# Side-chain swaps in a nanobody against a bacterial nucleotidyl transferase domain

The surface covered by the binder consisted of exposed β-strand residues flanked by helices and loops. It belonged to a bacterial polymerase nucleotidyl transferase domain-containing protein, and the binder was a nanobody (VHH). All structures and effects on binding were computed by a predictive model, and none was measured.

Target sequence: MSPPDRLKHILNEYLQGIREALGHELDSLVLYGSQARGEATDESDIDVLCIMRGPFDYGELILKTGEVSAELSLKHEVVISTAFVTRSDYESRNTPFLMNVRREAVTI

Starting nanobody: EVQLVESGGGLVKPGGSLRLSCAASGFILKDDENFWFRQAPGKEREFVSAIDPDDRIYYADSVKGRFTISRDNAKNSLYLQMNSLRAEDTAVYYCVTLIHTDVVVFQYWGQGTLVTVSS

Backbone model:
């Protein structure tokens, strides 16, 4: 499997696992950072932002998503870094981070 | 780069003690919520303990009275003192941090350290 196809495969597996774990609470999943910009090296993290439909409980969030991240990171020998934001804040807040993500993100 | 590195796991007899450490780099532990989670073979991950920026401490009922979470801000390290260990405490223990930036929450997990409680 070629490197670009390998990334797509990993992201599809991650999306399936996260969608199963979060169900309706997950609005969308976006790739950002060096992978999204096409600047990744072999040691680059896979940076993923989970956009949530509404407010979320951080404790439940860790429990639901941590296994998916750990399993795929081990299976594929990569680091998957996960961040979370509500859809409302993602669309409306103009922090430097969110402005950059909206510019560079690739919807998965 | 954010890193969490656990250490201190090993083999111990029931009733024994172990102290787990988690060295953090790339951020300040005290500014964020810090957790210990564990995963026993064939089971889902479960919450063990937490300490928040206000030094409020939480424990799962199964470990309350036996485990003590602490944080050394000068060393930027999180600890879990585990006493009166039982076979059911056998698991991989993970250091976890939720880093809050305005409206975004970043979740970071360490690689884990194995604790085995066996005769």
């Amino acid at each position: 499997m070629s490197p670009p196809d390998r990334l797509k495969h990993i992201l599809n597996e991650y999306l399936q696992g996260i969608r199963e774990a979060l169900g309706h609470e997950l609005d969308s999943l976006v790739l950002y950072g060096s992978q999204a910009r096409g600047e990744a090296t072999d040691e680059s993290d896979i940076d993923v932002l989970c956009i949530m439909r509404g407010p979320f409980d951080y404790g439940e969030l860790i429990l639901k998503t941590g296994e998916v991240s750990a399993e795929l990171s081990l299976k594929h020998e990569v680091v998957i870094s996960t961040a979370f934001v509500t859809r409302s804040d993602y669309e409306s807040r103009n922090t430097p981070f969110l402005m950059n993500v909206r510019r560079e993100a690739v919807t998965i | 780069e954010v890193q969490l590195v656990e250490s201190g796991g090993g083999l111990v007899k029931p009733g024994g003690s172990l102290r787990l450490s988690c060295a953090a780099s790339g951020f300040i532990l005290k500014d964020d919520e810090n957790f210990w989670f564990r995963q026993a073979p064939g089971k889902e991950r479960e919450f063990v303990s937490a300490i928040d920026p206000d030094d409020r401490i939480y424990y799962a009922d199964s470990v309350k009275g036996r485990f003590t979470i602490s944080r050394d801000n000068a060393k930027n390290s999180l600890y879990l003192q585990m006493n009166s260990l039982r076979a059911e405490d056998t698991a991989v223990y993970y250091c976890v941090t939720l880093i809050h930036t305005d409206v975004v929450v970043f979740q970071y997990w360490g690689q884990g350290t194995l604790v085995t409680v066996s005769s």

Residues are numbered sequentially along each chain, without an antibody numbering scheme. In the starting model, the nanobody's third hypervariable loop (CDR3) ran alongside a target strand, with V105 and Q107 forming backbone hydrogen bonds to target F84 and T82. Nanobody F35, F37 and W109 gathered around I62 on a target helix. Every swap was made in the nanobody, and each design was built on and compared with the baseline, the best design up to that point.

## CDR3 along the target strand

The V103P design ranked better than the starting nanobody and became the baseline. Valine had touched target D89 and R93, and proline kept both while also reaching target V85 and L98. Its compact ring may have filled this site more closely while restraining the loop, although nanobody V96 lost contact with target I62.

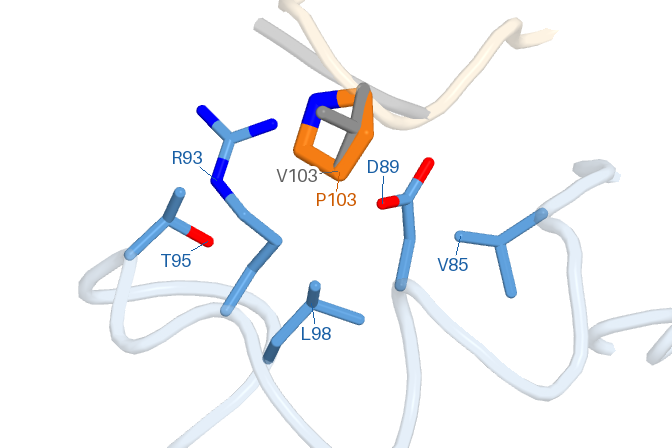
V103P, with the old side chain in gray, the new one in orange, and target V85, D89, R93, T95 and L98 in blue. Only one of the repeated predictions is pictured each time, with dashes for its possible hydrogen bonds; the text follows the consensus of the predictions, so the two can differ.

P103H made the nanobody far less likely to bind, by the model. Proline had nestled among target V85, D89, R93 and L98, whereas the histidine design could not be placed reliably. A larger, polar ring may not have fitted there, and proline was retained.

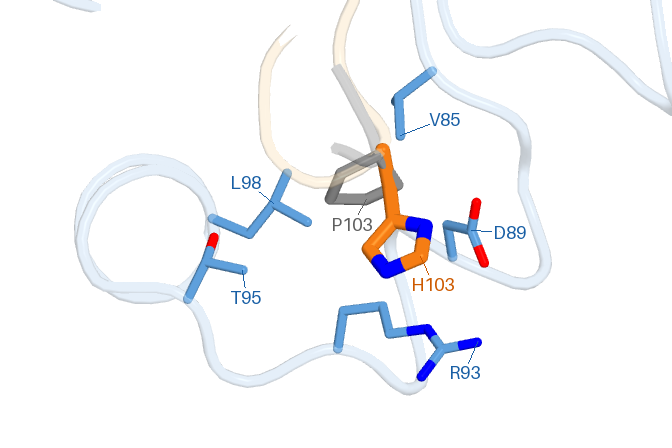
P103H beside target V85, D89, R93, T95 and L98.

A design combining P103L and F106L's branched counterpart, F106I, ranked far worse. The swaps removed both the proline and the aromatic ring that had rested against target A83 and F97. No dependable binding geometry emerged, and this design alone could not divide the loss between them.

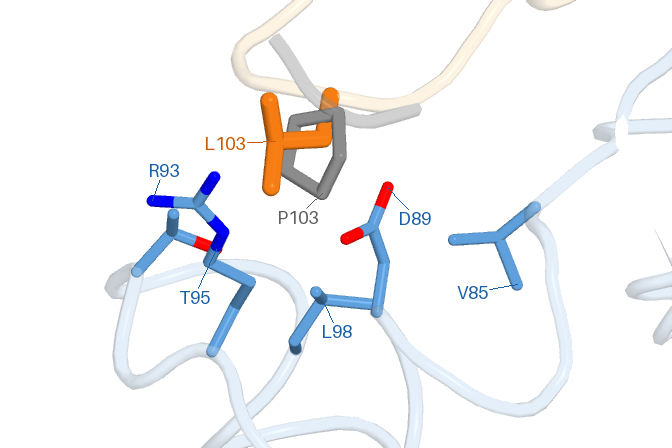
P103L with target V85, D89, R93, T95 and L98.

V105F left the ranking essentially unchanged, so valine stayed. Phenylalanine preserved the contact with target Y58 and the backbone hydrogen bond to target F84, and additionally touched target F56. The site apparently had room for a ring without rewarding it.

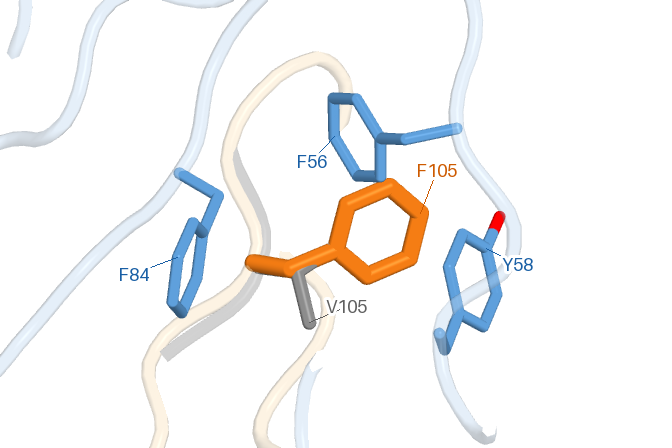
V105F near target F56, Y58 and F84.

F106L was predicted to destabilize the complex. Leucine still met target A83 but no longer reached target F97. Since both side chains are hydrophobic, the loss suggested that the reach or aromatic face of phenylalanine mattered here.

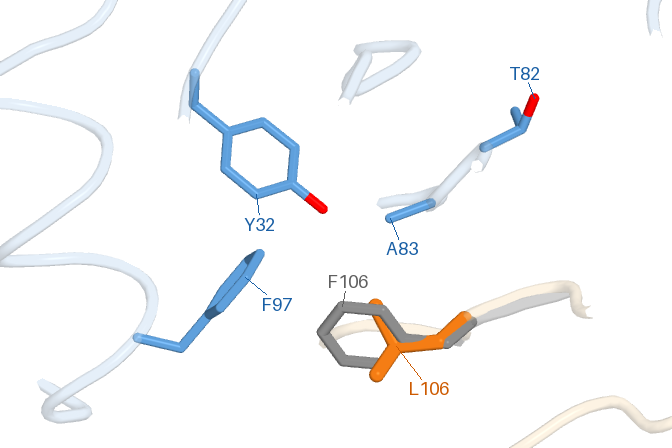
F106L among target Y32, T82, A83 and F97.

The Q107L design was expected to be a stronger binder and became the baseline, carrying P103 with it. Both residues lay against target I62 and F84 and formed a backbone hydrogen bond to target T82. Leucine probably suited these nonpolar neighbors better, since burying an amide costs favorable interactions with water. The gain came even though nanobody E44 now sat near the like-charged target E67.

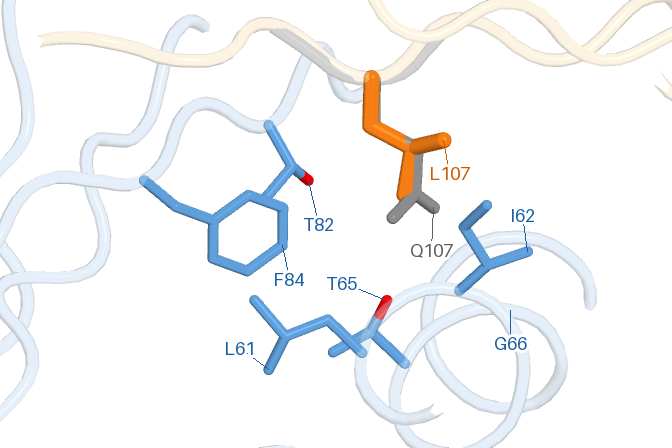
Q107L with target L61, I62, T65, G66, T82 and F84.

Pairing V105G with the reversion L107Q ranked far worse. The model found no reliable arrangement for the complex, so new contacts could not be assigned. Removing the valine beside target Y58 while returning a polar group to target I62 and F84 may have loosened the paired strand at two points.

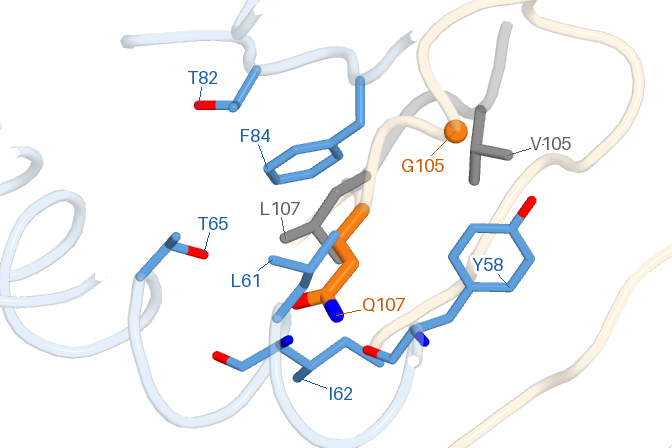
V105G and L107Q laid onto the earlier design's pose, with target Y58, I62, T65, T82 and F84.

## The CDR1 periphery and the CDR3 core

D32Y, in CDR1, was expected to give a weaker binder. Neither aspartate nor tyrosine made a persistent contact with the target. Elsewhere, nanobody E1, Y94 and Y108 gained contacts with target D45, A70 and S81, respectively, and the pairing of nanobody E44 with target E67 disappeared. These changes did not explain the decline.

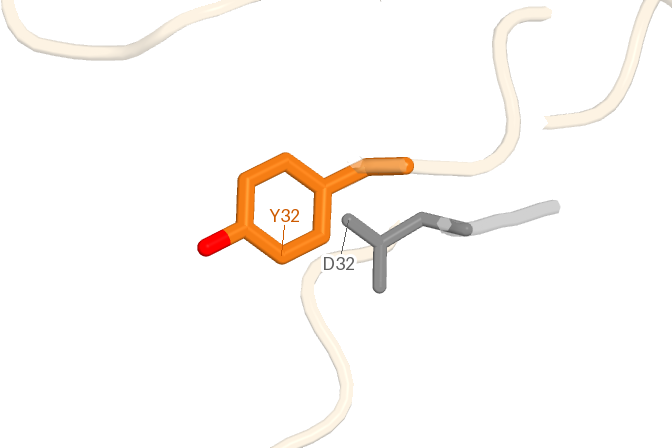
D32Y, with no target residue near enough to be drawn.

V105G on its own ranked worse. Glycine kept the backbone hydrogen bond to target F84, but a hydrogen bond from its backbone to target Y58 replaced valine's side-chain packing. Glycine is more flexible and favors strands less than valine, which may have carried a cost in this background. The drop was smaller than when L107Q had accompanied it.

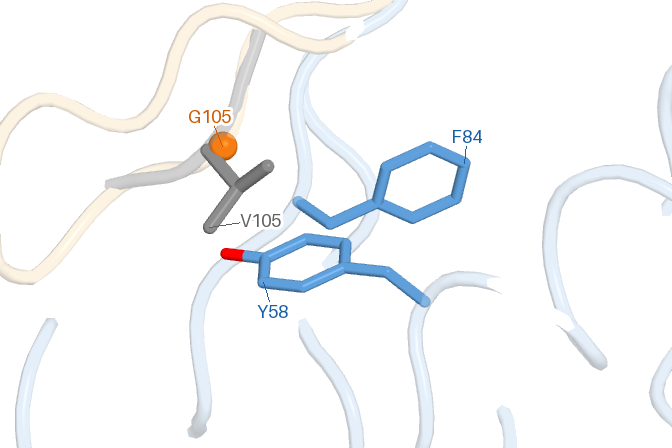
V105G next to target Y58 and F84.

P103L alone was predicted to destabilize the complex. Leucine stayed against target D89 and R93 but exchanged target V85 and L98 for T95. Nanobody D102 also met target T95 and lost its salt bridge to target R93, while nanobody R45 lost its packing against target G66. The larger residue seemed to shift the loop away from the hydrophobic patch. The milder loss than in the earlier double swap implied that F106I had added to that penalty.

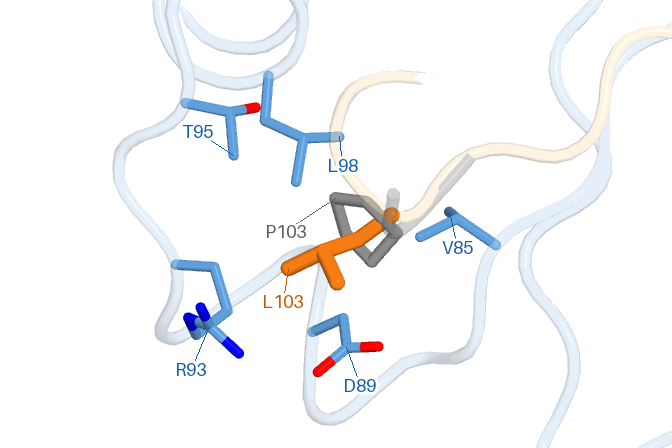
P103L among target V85, D89, R93, T95 and L98.

The design carrying Y58S in the nanobody's CDR2 together with V105G ranked about level with the baseline and was not adopted. Nanobody position 58 had no lasting target contact with either side chain. G105 again hydrogen-bonded through its backbone to target Y58 and F84. Nanobody E44 moved clear of target E67, and nanobody L98 lost contact with target I62. Y58S appeared to offset the glycine penalty, for reasons the contacts left unclear.

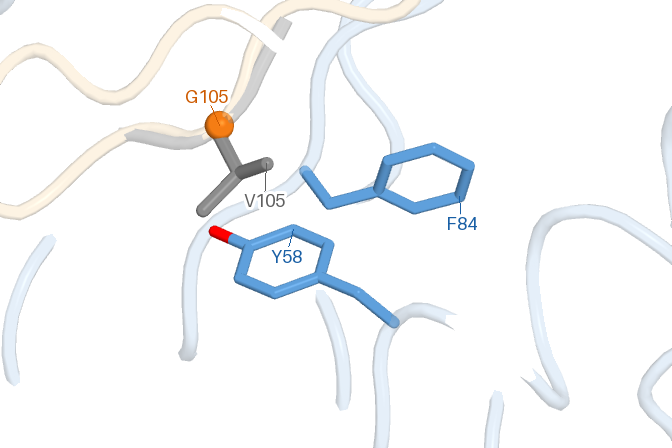
V105G with target Y58 and F84.

With F106R, the nanobody was less likely to bind, by the model. Like leucine, arginine retained target A83 and lost target F97, and separation of nanobody E44 from target E67 did not compensate. Length alone thus seemed a poor substitute for an aromatic ring.

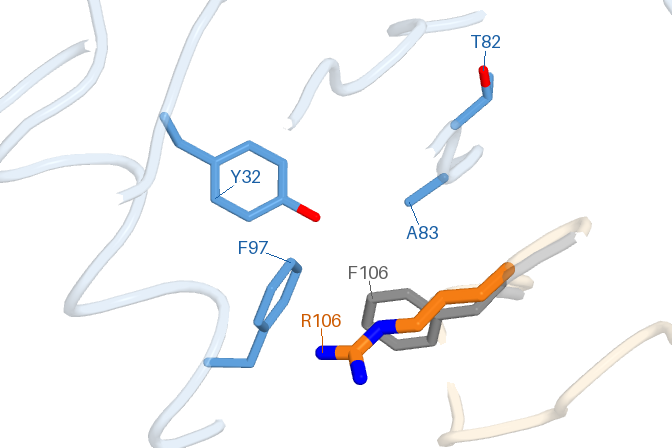
F106R beside target Y32, T82, A83 and F97.

V104W ranked far worse. Valine had occupied a hydrophobic pocket formed by target V85, F97 and L98, and the tryptophan design yielded no trustworthy complex. The indole was probably too bulky for that space.

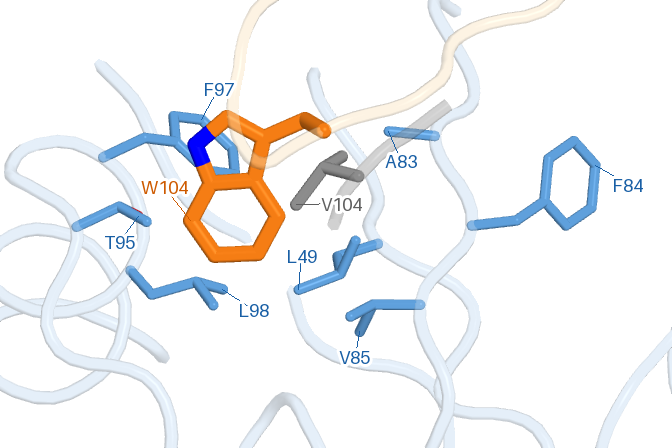
V104W laid onto the earlier design's pose, with target L49, A83, V85, F97 and L98.

## The two ends of the CDR3 contact segment

Together, D102G and L107Q were expected to give a weaker binder. Glycine gave up the salt bridge to target R93. Glutamine kept target I62 and the backbone bond to target T82, and it hydrogen-bonded to target T65, but it lost target F84. Nanobody V105 gained target F56, while nanobody R45 stopped packing against target G66. Because glutamine had already ranked below leucine, the value of the salt bridge remained unresolved.

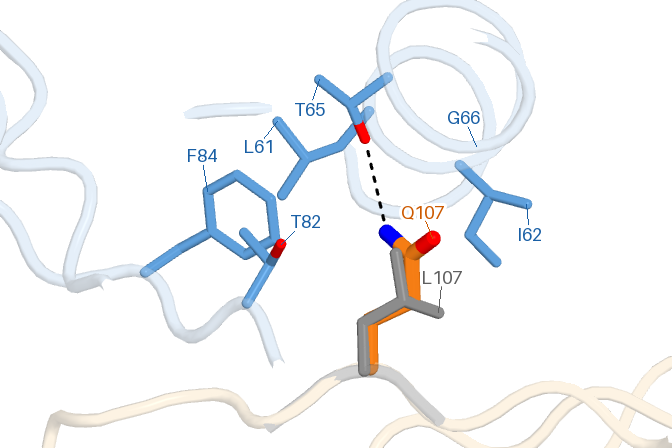
L107Q among target L61, I62, T65, G66, T82 and F84.

The combination of V105I and L107N ranked worse. Isoleucine added target F56 to valine's contacts, whereas asparagine lost target I62 and F84 and kept only the backbone bond to target T82. Nanobody L98 also parted from target Y58. The short, polar asparagine was the likelier cause, although neither swap was tested alone.

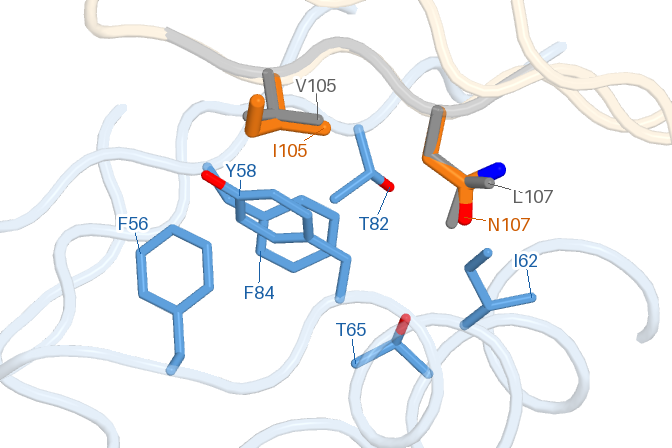
V105I and L107N with target F56, Y58, I62, T65, T82 and F84.

P103D lowered the modelled likelihood of binding. Aspartate touched target D89, R93 and L98 but not V85, and the salt bridge between nanobody D102 and target R93 disappeared. Besides removing proline's restraint, the swap placed a negative charge near target D89, which may have been unfavorable.

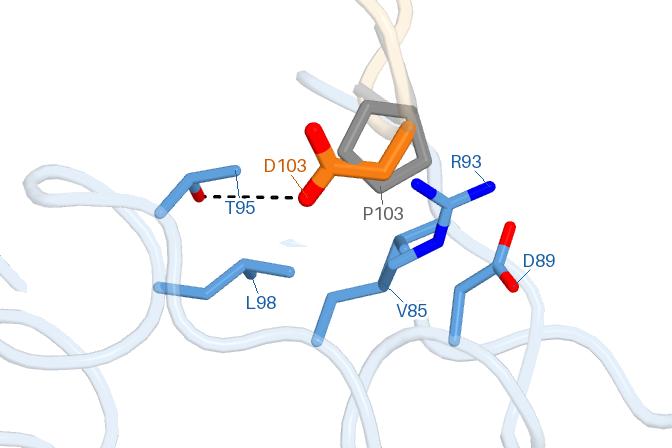
P103D near target V85, D89, R93, T95 and L98.

L107K was predicted to destabilize the complex severely. Lysine preserved leucine's contacts with target I62, F84 and T82 and added a hydrogen bond to target T65, while nanobody W109 lost target I62. The new bond probably could not repay the cost of placing a charge among nonpolar residues.

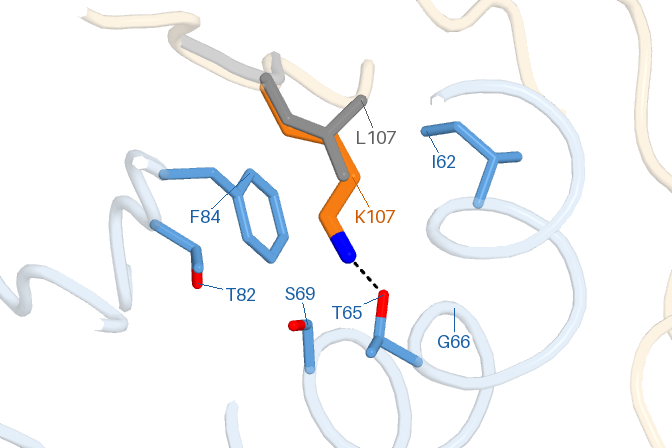
L107K beside target I62, T65, G66, S69, T82 and F84.

The design with E33D and T101D ranked better and became the baseline. Position 33, in CDR1, had no consistent target contact before or after. T101 had none either, and D101 only grazed target F97. Nanobody E44 no longer lay near target E67, and nanobody R45 lost its packing against target G66. An effect on loop shape was possible, but the contacts did not account for the gain, and neither swap could be credited separately.

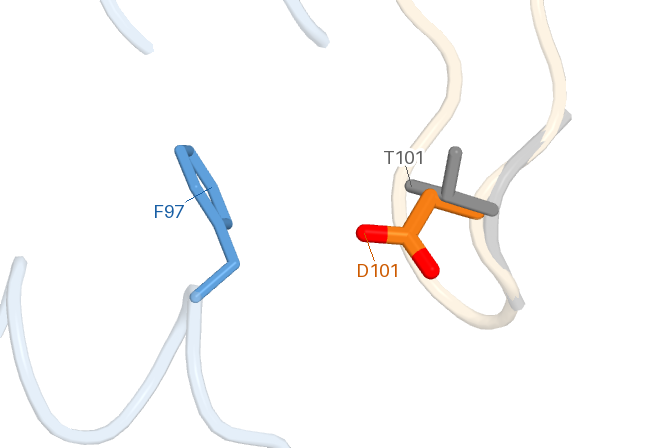
T101D with target F97.

## The assembled interface

The best design overall carried E33D, T101D, V103P and Q107L. It ranked far better than the starting nanobody, and its interface was predicted with moderate confidence.

Final nanobody: EVQLVESGGGLVKPGGSLRLSCAASGFILKDDDNFWFRQAPGKEREFVSAIDPDDRIYYADSVKGRFTISRDNAKNSLYLQMNSLRAEDTAVYYCVTLIHDDPVVFLYWGQGTLVTVSS

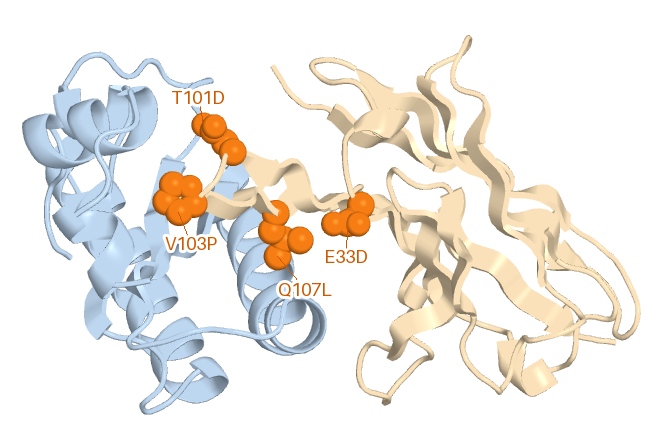
The whole final complex, with the target in pale blue, the nanobody in pale orange, and side chains that differ from the start as orange spheres.

The predictions favored a CDR3 that paired its backbone with target T82 and F84 and set well-fitted nonpolar side chains on both sides of that strand. The preferred residues were proline at 103 against target V85 and L98, a small hydrophobic residue at 104, an aromatic ring at 106 reaching target F97, and leucine at 107 between target I62 and F84. Position 105, beside target Y58, accepted valine or phenylalanine. Nanobody D102 formed a salt bridge with target R93, and nanobody F35, F37, V96, L98 and W109 surrounded target I62, although their individual contributions were not isolated.

The predictions disfavored histidine, leucine or aspartate at 103, a bulky ring at 104, loss of the ring at 106, and polar or especially charged residues at 107. Glycine at 105 was a liability except alongside nanobody Y58S. On this surface, the model rewarded side chains of suitable size and polarity more reliably than additional contacts or hydrogen bonds.